# Mutational analysis of a nanobody designed against a gamma carbonic anhydrase family protein

The target is a bacterial gamma carbonic anhydrase family protein.

Target sequence: MAIYEFEEKRPVIAATAFIHPQATVIGEVSIGERCYIGAGAIIRGDYGSISIGDGTNVQENAVLHTEPTTALEIQENVLIGHAAIVHGPGVARKGATIGMGAVVNASFDLGEHSMLAAGSLLPPRREIPACKLAMGNPARVSKEIPEQQQTINRISVEFYQELAGRCQQSLKRLDK

Starting nanobody (VHH) sequence, numbered sequentially rather than by an antibody scheme: EVQLVESGGGLVQAGGSLRLSCVASGIIIEYVIMAWYRQPPGNERDWVATILGRFTDYADSVKGRFTVSRDNAKNTLYLQMNSLEPEDTATYYCWDYERDIWGQGTLVTVSS

Modelled complex:
Amino acid sequence: MAIYEFEEKRPVIAATAFIHPQATVIGEVSIGERCYIGAGAIIRGDYGSISIGDGTNVQENAVLHTEPTTALEIQENVLIGHAAIVHGPGVARKGATIGMGAVVNASFDLGEHSMLAAGSLLPPRREIPACKLAMGNPARVSKEIPEQQQTINRISVEFYQELAGRCQQSLKRLDK
Amino acid sequence: EVQLVESGGGLVQAGGSLRLSCVASGIIIEYVIMAWYRQPPGNERDWVATILGRFTDYADSVKGRFTVSRDNAKNTLYLQMNSLEPEDTATYYCWDYERDIWGQGTLVTVSS
């Protein structure tokens, strides 16, 4: 388990959160209930703070960091896909989806149930309005997220919440 | 090769029930996002229901009337349709989200 205190700042992790043994959590980080933090994820709150709301997943090899003296806020039920890079300050609001391999630059605001498509790059000081999809490099806001995609995003979050509990019960390291 | 084969469509009177099946081969559907869509005559395909594991969701127009389910032993997806209305008349398709693979569809006709 790679959970580190840095300069007397300690992560606060809820009891039902699953932190993969190969994830790294450093410093001023709070992680809510039923969160899934995947293998290789790096959450580094050394110069600034990071909060992760209930039910959020930070998938494999994702990186969360924030500029010095600033805050990165990830609200509840957010999906942060494999290998996404999220650089605060900023807020990903309830139910937002950051697709795999996406890059979110500083001073962002991802509205409730918004989506940044996989592989996209959101430039600094940009926002995605609630329920809107942004895509591309540089990402541009397009039209409303289709109903079926909103459903997929929501049930994917629920799936990871269940997986967090299953991993706490059944994930066992077999080697030394 | 992934194949999806729908069946169970037919003619039914308004207020009736029908159960559609989608038999999958080449994938294990328990671990993937699957969905039902329908295409009314002369219109585009509309989303109906989605399933991932035990989690499901439905279009507002079918909530409370339709139920999606899965039989893992038979690798088969189901759509139970109750309280059918003429507006439910469509060709119904099952769909694999990640592979973007569709079945051939099964026609449901709801008469007044």

All structures and binding effects described here are predicted by computation and have not been measured experimentally.

## Trial 1. Ala59Tyr

Ala59Tyr ranks about level with the starting design, which remains the incumbent. In the binder's CDR2, Ala59 only grazes target Glu147, whereas tyrosine packs against it. The added contact brings no evident benefit.

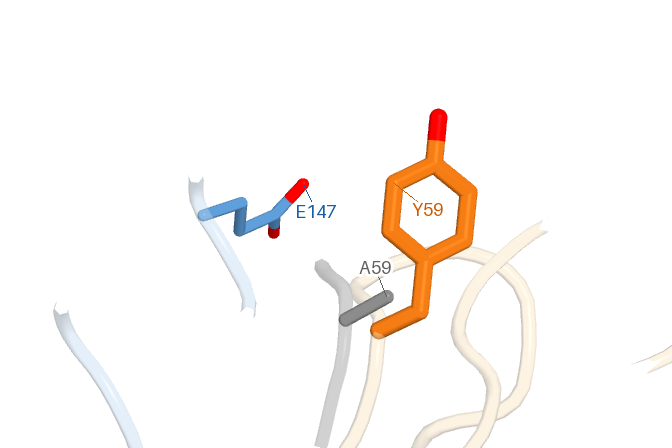
Ala59Tyr beside target Glu147, with the old side chain in gray, the new one in orange and target residues in blue. The close-ups each come from a single predicted structure, whose polar contacts are dashed; the discussion ignores those that don't recur across predictions.

## Trial 2. Leu52Tyr

The calculation strongly disfavors Leu52Tyr. Leu52, in CDR2, lies against the hydrophobic target residues Ile155 and Phe159. With tyrosine, no reliable binding arrangement is predicted, so its contacts cannot be assessed. A larger, hydroxyl-bearing ring may fit this nonpolar patch poorly.

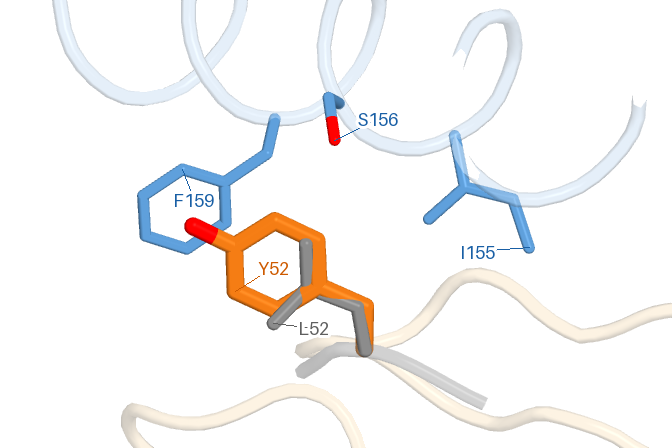
Leu52Tyr with target Ile155, Ser156 and Phe159.

## Trial 3. Tyr97Asp

Tyr97Asp ranks lower than the incumbent. The CDR3 tyrosine packs against target Ile152, which the short, charged aspartate hardly reaches. Elsewhere, binder Trp95 meets Ile152 and binder Tyr37 gains a hydrogen bond to target Gln148, while binder Thr50 loses target Ile155. These shifts apparently do not compensate for the missing ring.

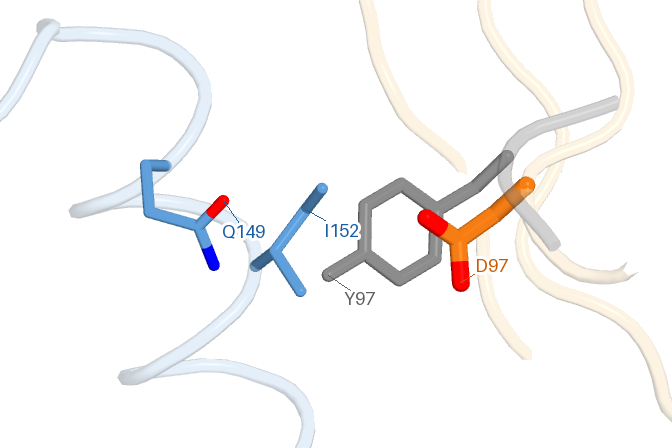
Tyr97Asp with target Gln149 and Ile152.

## Trial 4. Tyr97Arg

Tyr97Arg is disfavored by the calculation. Arginine preserves the contact with target Ile152, and binder Tyr31 gains packing against target Phe159 and a hydrogen bond to target Arg166. The contacts alone do not explain the decline, although a flexible, charged chain may cover isoleucine less well than an aromatic ring.

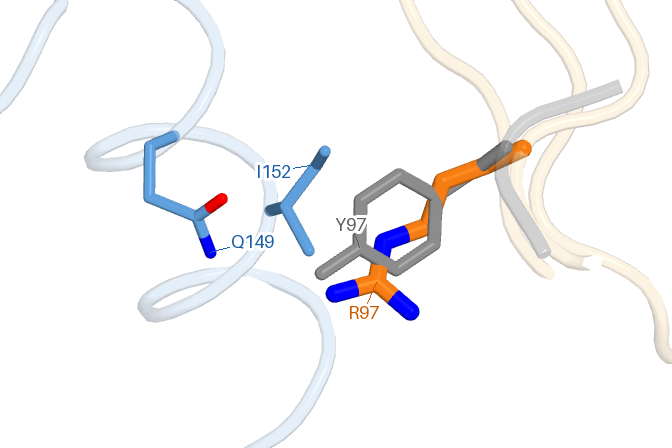
Tyr97Arg with target Gln149 and Ile152.

## Trial 5. Thr50Val

Thr50Val ranks higher and becomes the incumbent. In CDR2, threonine contacts target Thr151 and Ile155; valine retains Ile155 but not Thr151. Binder Tyr97 gains a hydrogen bond to target Gln149, while binder Asp57 loses one to Thr151. Valine has nearly the shape of threonine, with a methyl in place of the hydroxyl, and probably suits the neighboring isoleucine better.

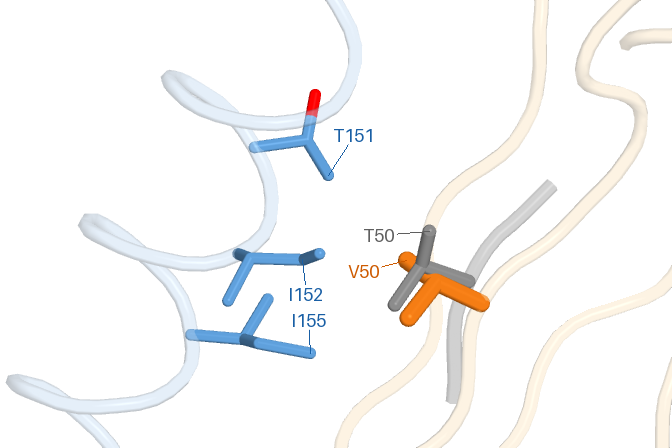
Thr50Val with target Thr151, Ile152 and Ile155.

## Trial 6. Leu52Ala

Leu52Ala ranks far below the incumbent. Leucine now contacts target Ile155, Ser156 and Phe159, whereas the alanine variant yields no dependable model of the complex. A methyl group is presumably too small to cover this patch. Taken with the tyrosine result, this suggests a narrow requirement for size and shape.

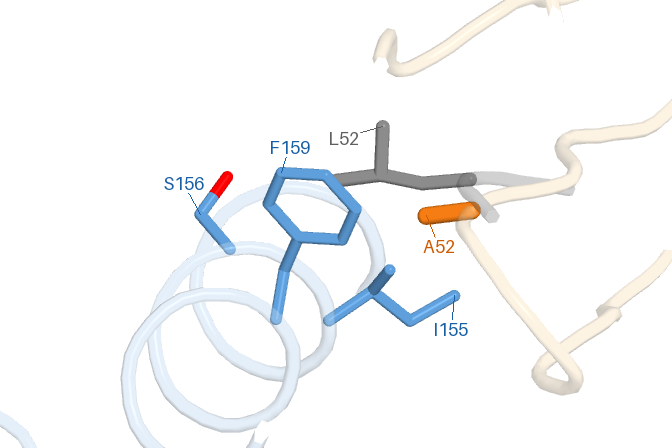
Leu52Ala with target Ile155, Ser156 and Phe159.

## Trial 7. Tyr31Gly

The calculation is essentially indifferent to Tyr31Gly, and the incumbent stands. In that design, Tyr31 of CDR1 packs against target Phe159 and hydrogen-bonds to target Arg166. Glycine makes no persistent contact, so these interactions appear dispensable.

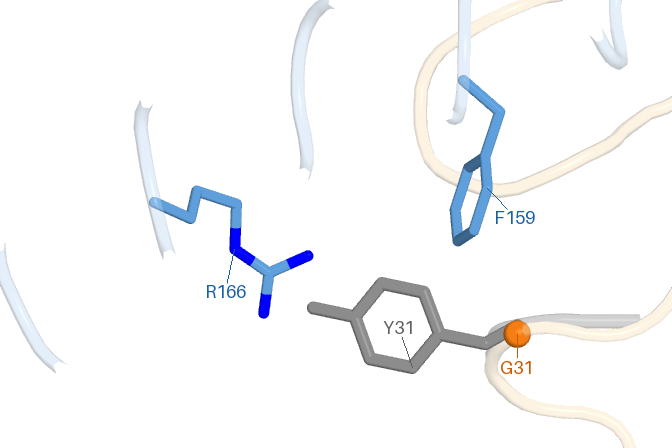
Tyr31Gly with target Phe159 and Arg166.

## Trial 8. Tyr31Pro

Tyr31Pro leaves the ranking about the same and is not retained. Proline merely brushes target Phe159 and lacks the hydrogen bond to target Arg166, which instead forms a salt bridge with binder Glu30. Since glycine is tolerated without that bridge, the simplest inference is that position 31 contributes little.

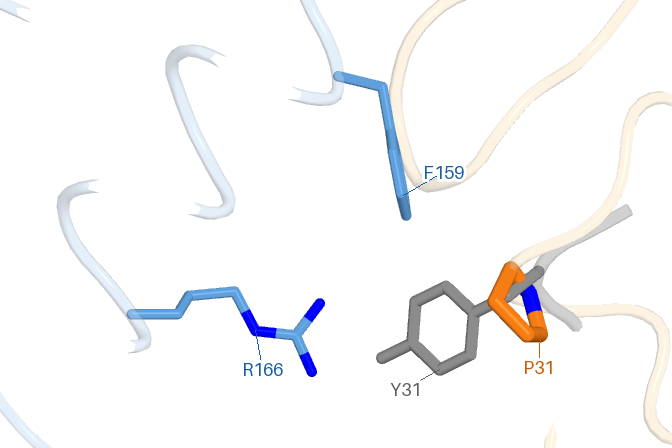
Tyr31Pro with target Phe159 and Arg166.

## Trial 9. Ala59Pro

Ala59Pro is favored by the calculation and joins Thr50Val in the incumbent. Alanine has no lasting target contact in the preceding design, and proline only skims target Glu147. However, binder Asp60 no longer sits close to that like-charged glutamate. Proline restricts the backbone and may help by relieving this repulsion, a likelier explanation than packing, given that tyrosine packs here without benefit.

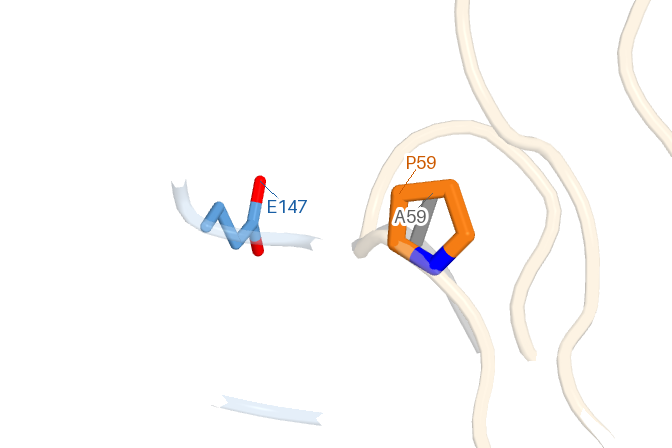
Ala59Pro with target Glu147.

## Trial 10. Tyr58Gly

Tyr58Gly ranks higher and is carried forward with the two earlier substitutions. Neither residue at this CDR2 position makes a steady contact with the target, so contacts do not account for the gain. Glycine might give the backbone useful freedom next to Pro59, but this is conjecture.

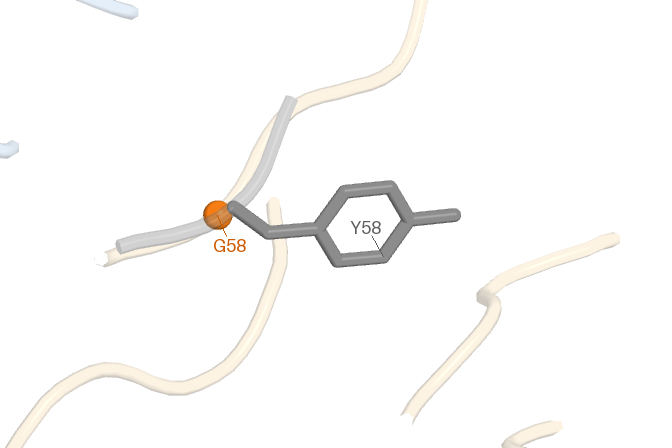
Tyr58Gly, with no target residue near enough to be drawn.

## Trial 11. Leu52Phe

Leu52Phe is disfavored relative to the incumbent. Phenylalanine reaches the same target residues as leucine (Ile155, Ser156 and Phe159), but binder Val50 loses the contact it now makes with target Ile152. The ring may disturb the adjacent packing. Hydrophobicity alone therefore seems insufficient, with leucine preferred to both smaller and larger replacements.

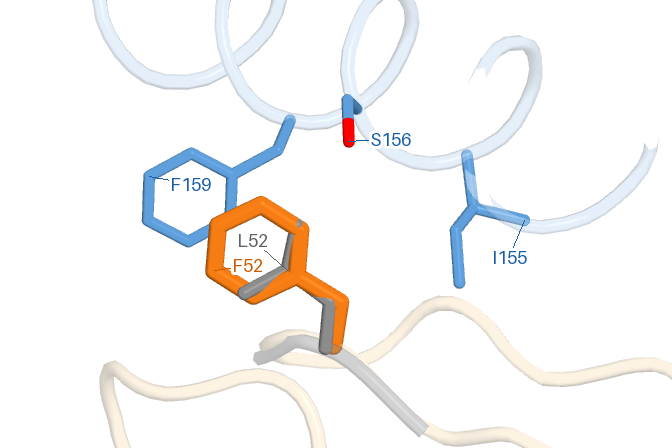
Leu52Phe with target Ile155, Ser156 and Phe159.

## Trial 12. Ile33Val

Ile33Val ranks neither clearly higher nor lower, and the incumbent keeps isoleucine. Both side chains at this CDR1 position pack against target Ile152, while binder Val50 exchanges its Ile152 contact for one with target Thr151. Either branched hydrophobic residue appears adequate.

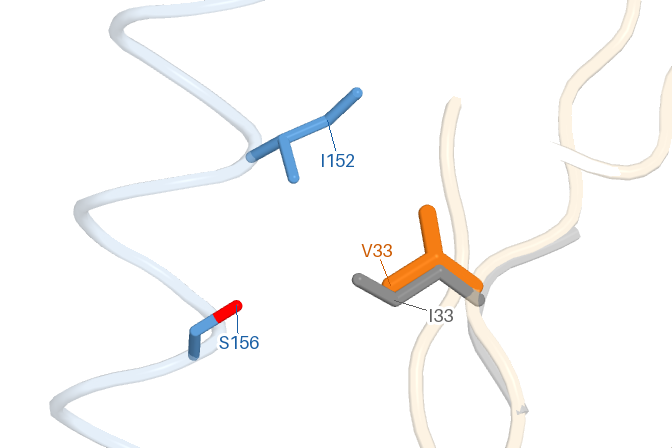
Ile33Val with target Ile152 and Ser156.

## Trial 13. Tyr97Asp

Tested on the current incumbent, Tyr97Asp again ranks lower. Tyrosine here packs against target Gln149 and Ile152 and hydrogen-bonds to Gln149. Aspartate sustains none of these interactions, and binder Val50 also loses Ile152. The decline in both backgrounds supports a preference for a large aromatic side chain.

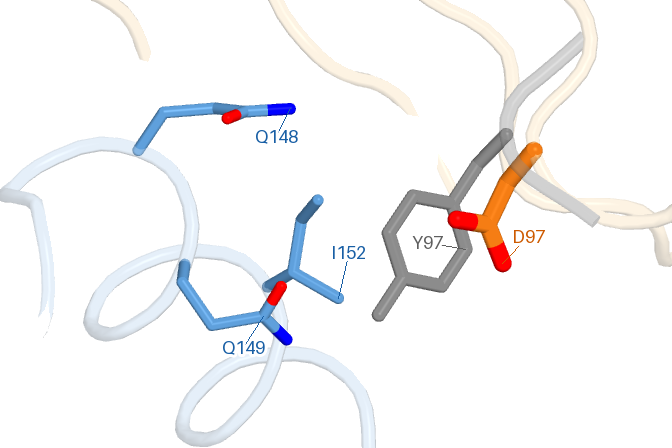
Tyr97Asp with target Gln148, Gln149 and Ile152.

## Trial 14. Phe55Tyr

The calculation disfavors Phe55Tyr. Phe55, in CDR2, lies against target Ile155, Glu158, Phe159 and Glu162. Tyrosine keeps these contacts and adds a hydrogen bond to the Glu158 backbone, so lost contacts cannot explain the result. The cost of removing water from the hydroxyl may exceed what the new bond returns.

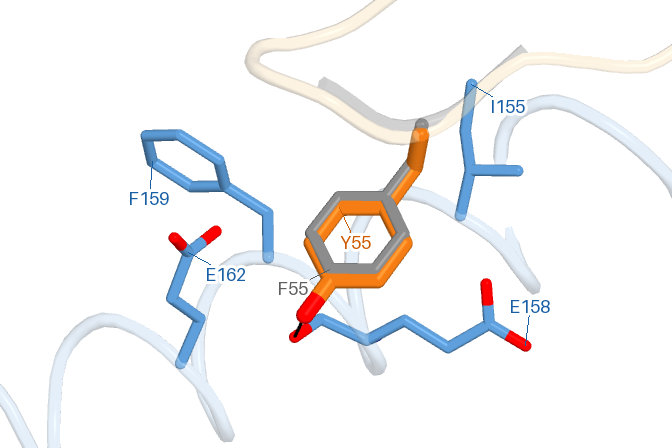
Phe55Tyr with target Ile155, Glu158, Phe159 and Glu162.

## Trial 15. Asp57Gln

Asp57Gln ranks below the incumbent. The CDR2 aspartate packs against target Thr151 and forms a salt bridge with target Arg154. Neutral glutamine preserves the packing but loses the bridge, which points to the negative charge as the useful feature.

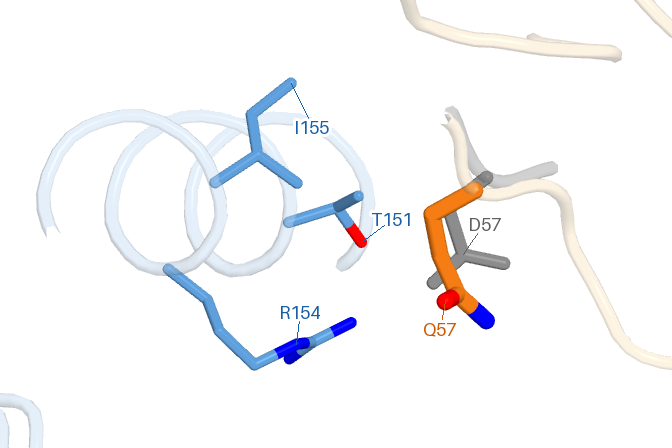
Asp57Gln with target Thr151, Arg154 and Ile155.

## Trial 16. Phe55Gln

Phe55Gln is disfavored by the calculation. Glutamine still contacts target Ile155, Glu158 and Phe159, and replaces the ring's packing against target Glu162 with a hydrogen bond. Binder Val50 loses target Ile152. As with tyrosine, a new hydrogen bond does not appear to offset greater polarity at this site.

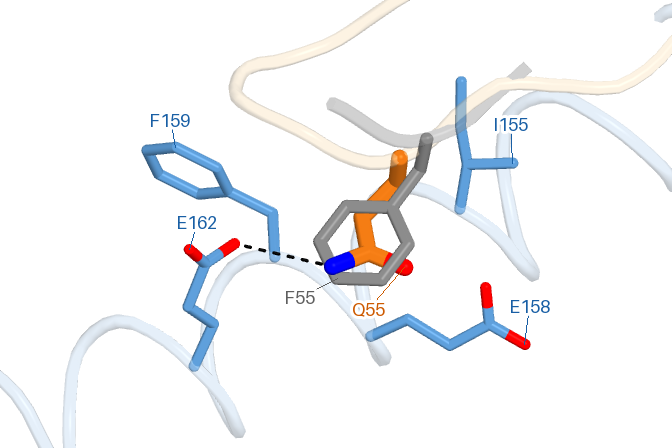
Phe55Gln with target Ile155, Glu158, Phe159 and Glu162.

## Trial 17. Phe55Ala

Phe55Ala ranks much lower than the incumbent. Alanine retains target Ile155 but loses Glu158, Phe159 and Glu162. Binder Val50 and Tyr97 also lose their packing against target Ile152 and Gln149, respectively. The penalty exceeds those for tyrosine and glutamine, suggesting that bulk matters most here and that a nonpolar ring supplies it best.

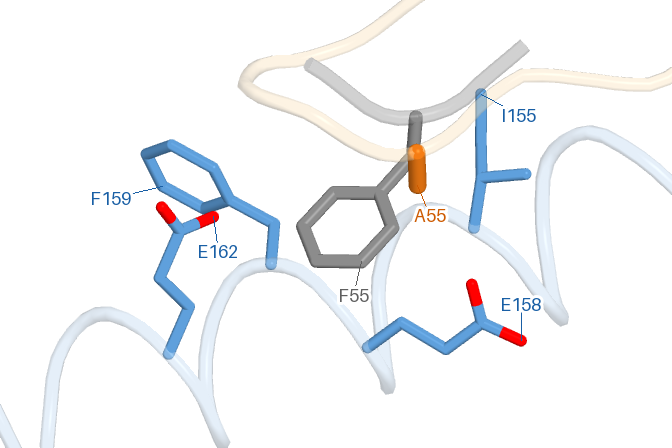
Phe55Ala with target Ile155, Glu158, Phe159 and Glu162.

## Final design and target preferences

The best design carries Thr50Val/Tyr58Gly/Ala59Pro. It ranks far higher than the starting nanobody, and its interface is predicted with confidence.

Final sequence: EVQLVESGGGLVQAGGSLRLSCVASGIIIEYVIMAWYRQPPGNERDWVAVILGRFTDGPDSVKGRFTVSRDNAKNTLYLQMNSLEPEDTATYYCWDYERDIWGQGTLVTVSS

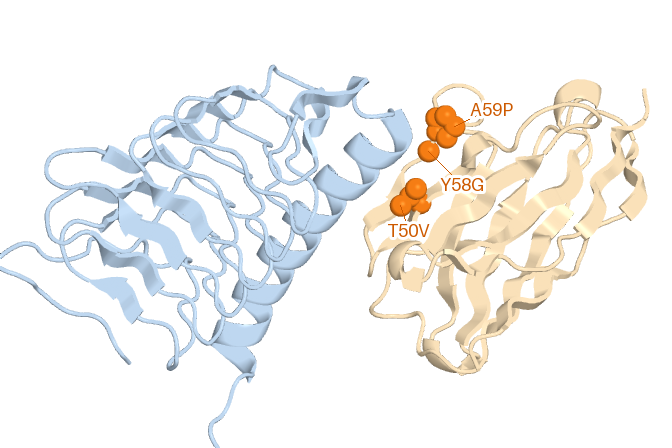
The final complex, with the target in pale blue, the binder in pale orange and side chains that differ from the start as orange spheres.

The predictions favor a binder that closely covers the hydrophobic residues Ile152, Ile155 and Phe159 on the target's helical surface. CDR2 provides most of this cover, with a small nonpolar valine at position 50, a medium-sized aliphatic leucine at 52 and a phenylalanine ring at 55. Ile152 also contacts binder position 33, where isoleucine or valine serves, and position 97, where tyrosine is preferred and hydrogen-bonds to target Gln149.

Around this core, the calculation favors an acidic residue at binder position 57, opposite target Arg154. Binder Arg54 forms a salt bridge with target Glu162, and framework Trp47 packs against target Glu147, Gln148 and Thr151, although neither is tested by mutation. Glycine at 58 and proline at 59 are favored despite little or no direct contact, while position 31 is permissive.

The predictions argue against alanine at 52 or 55, aromatic rings at 52, polar groups at 55, aspartate or arginine at 97, and loss of the charge at 57. Keeping acidic binder residues away from target Glu147 may also help. Across these trials, well-fitted nonpolar packing and complementary charge appear to matter more than additional hydrogen bonds.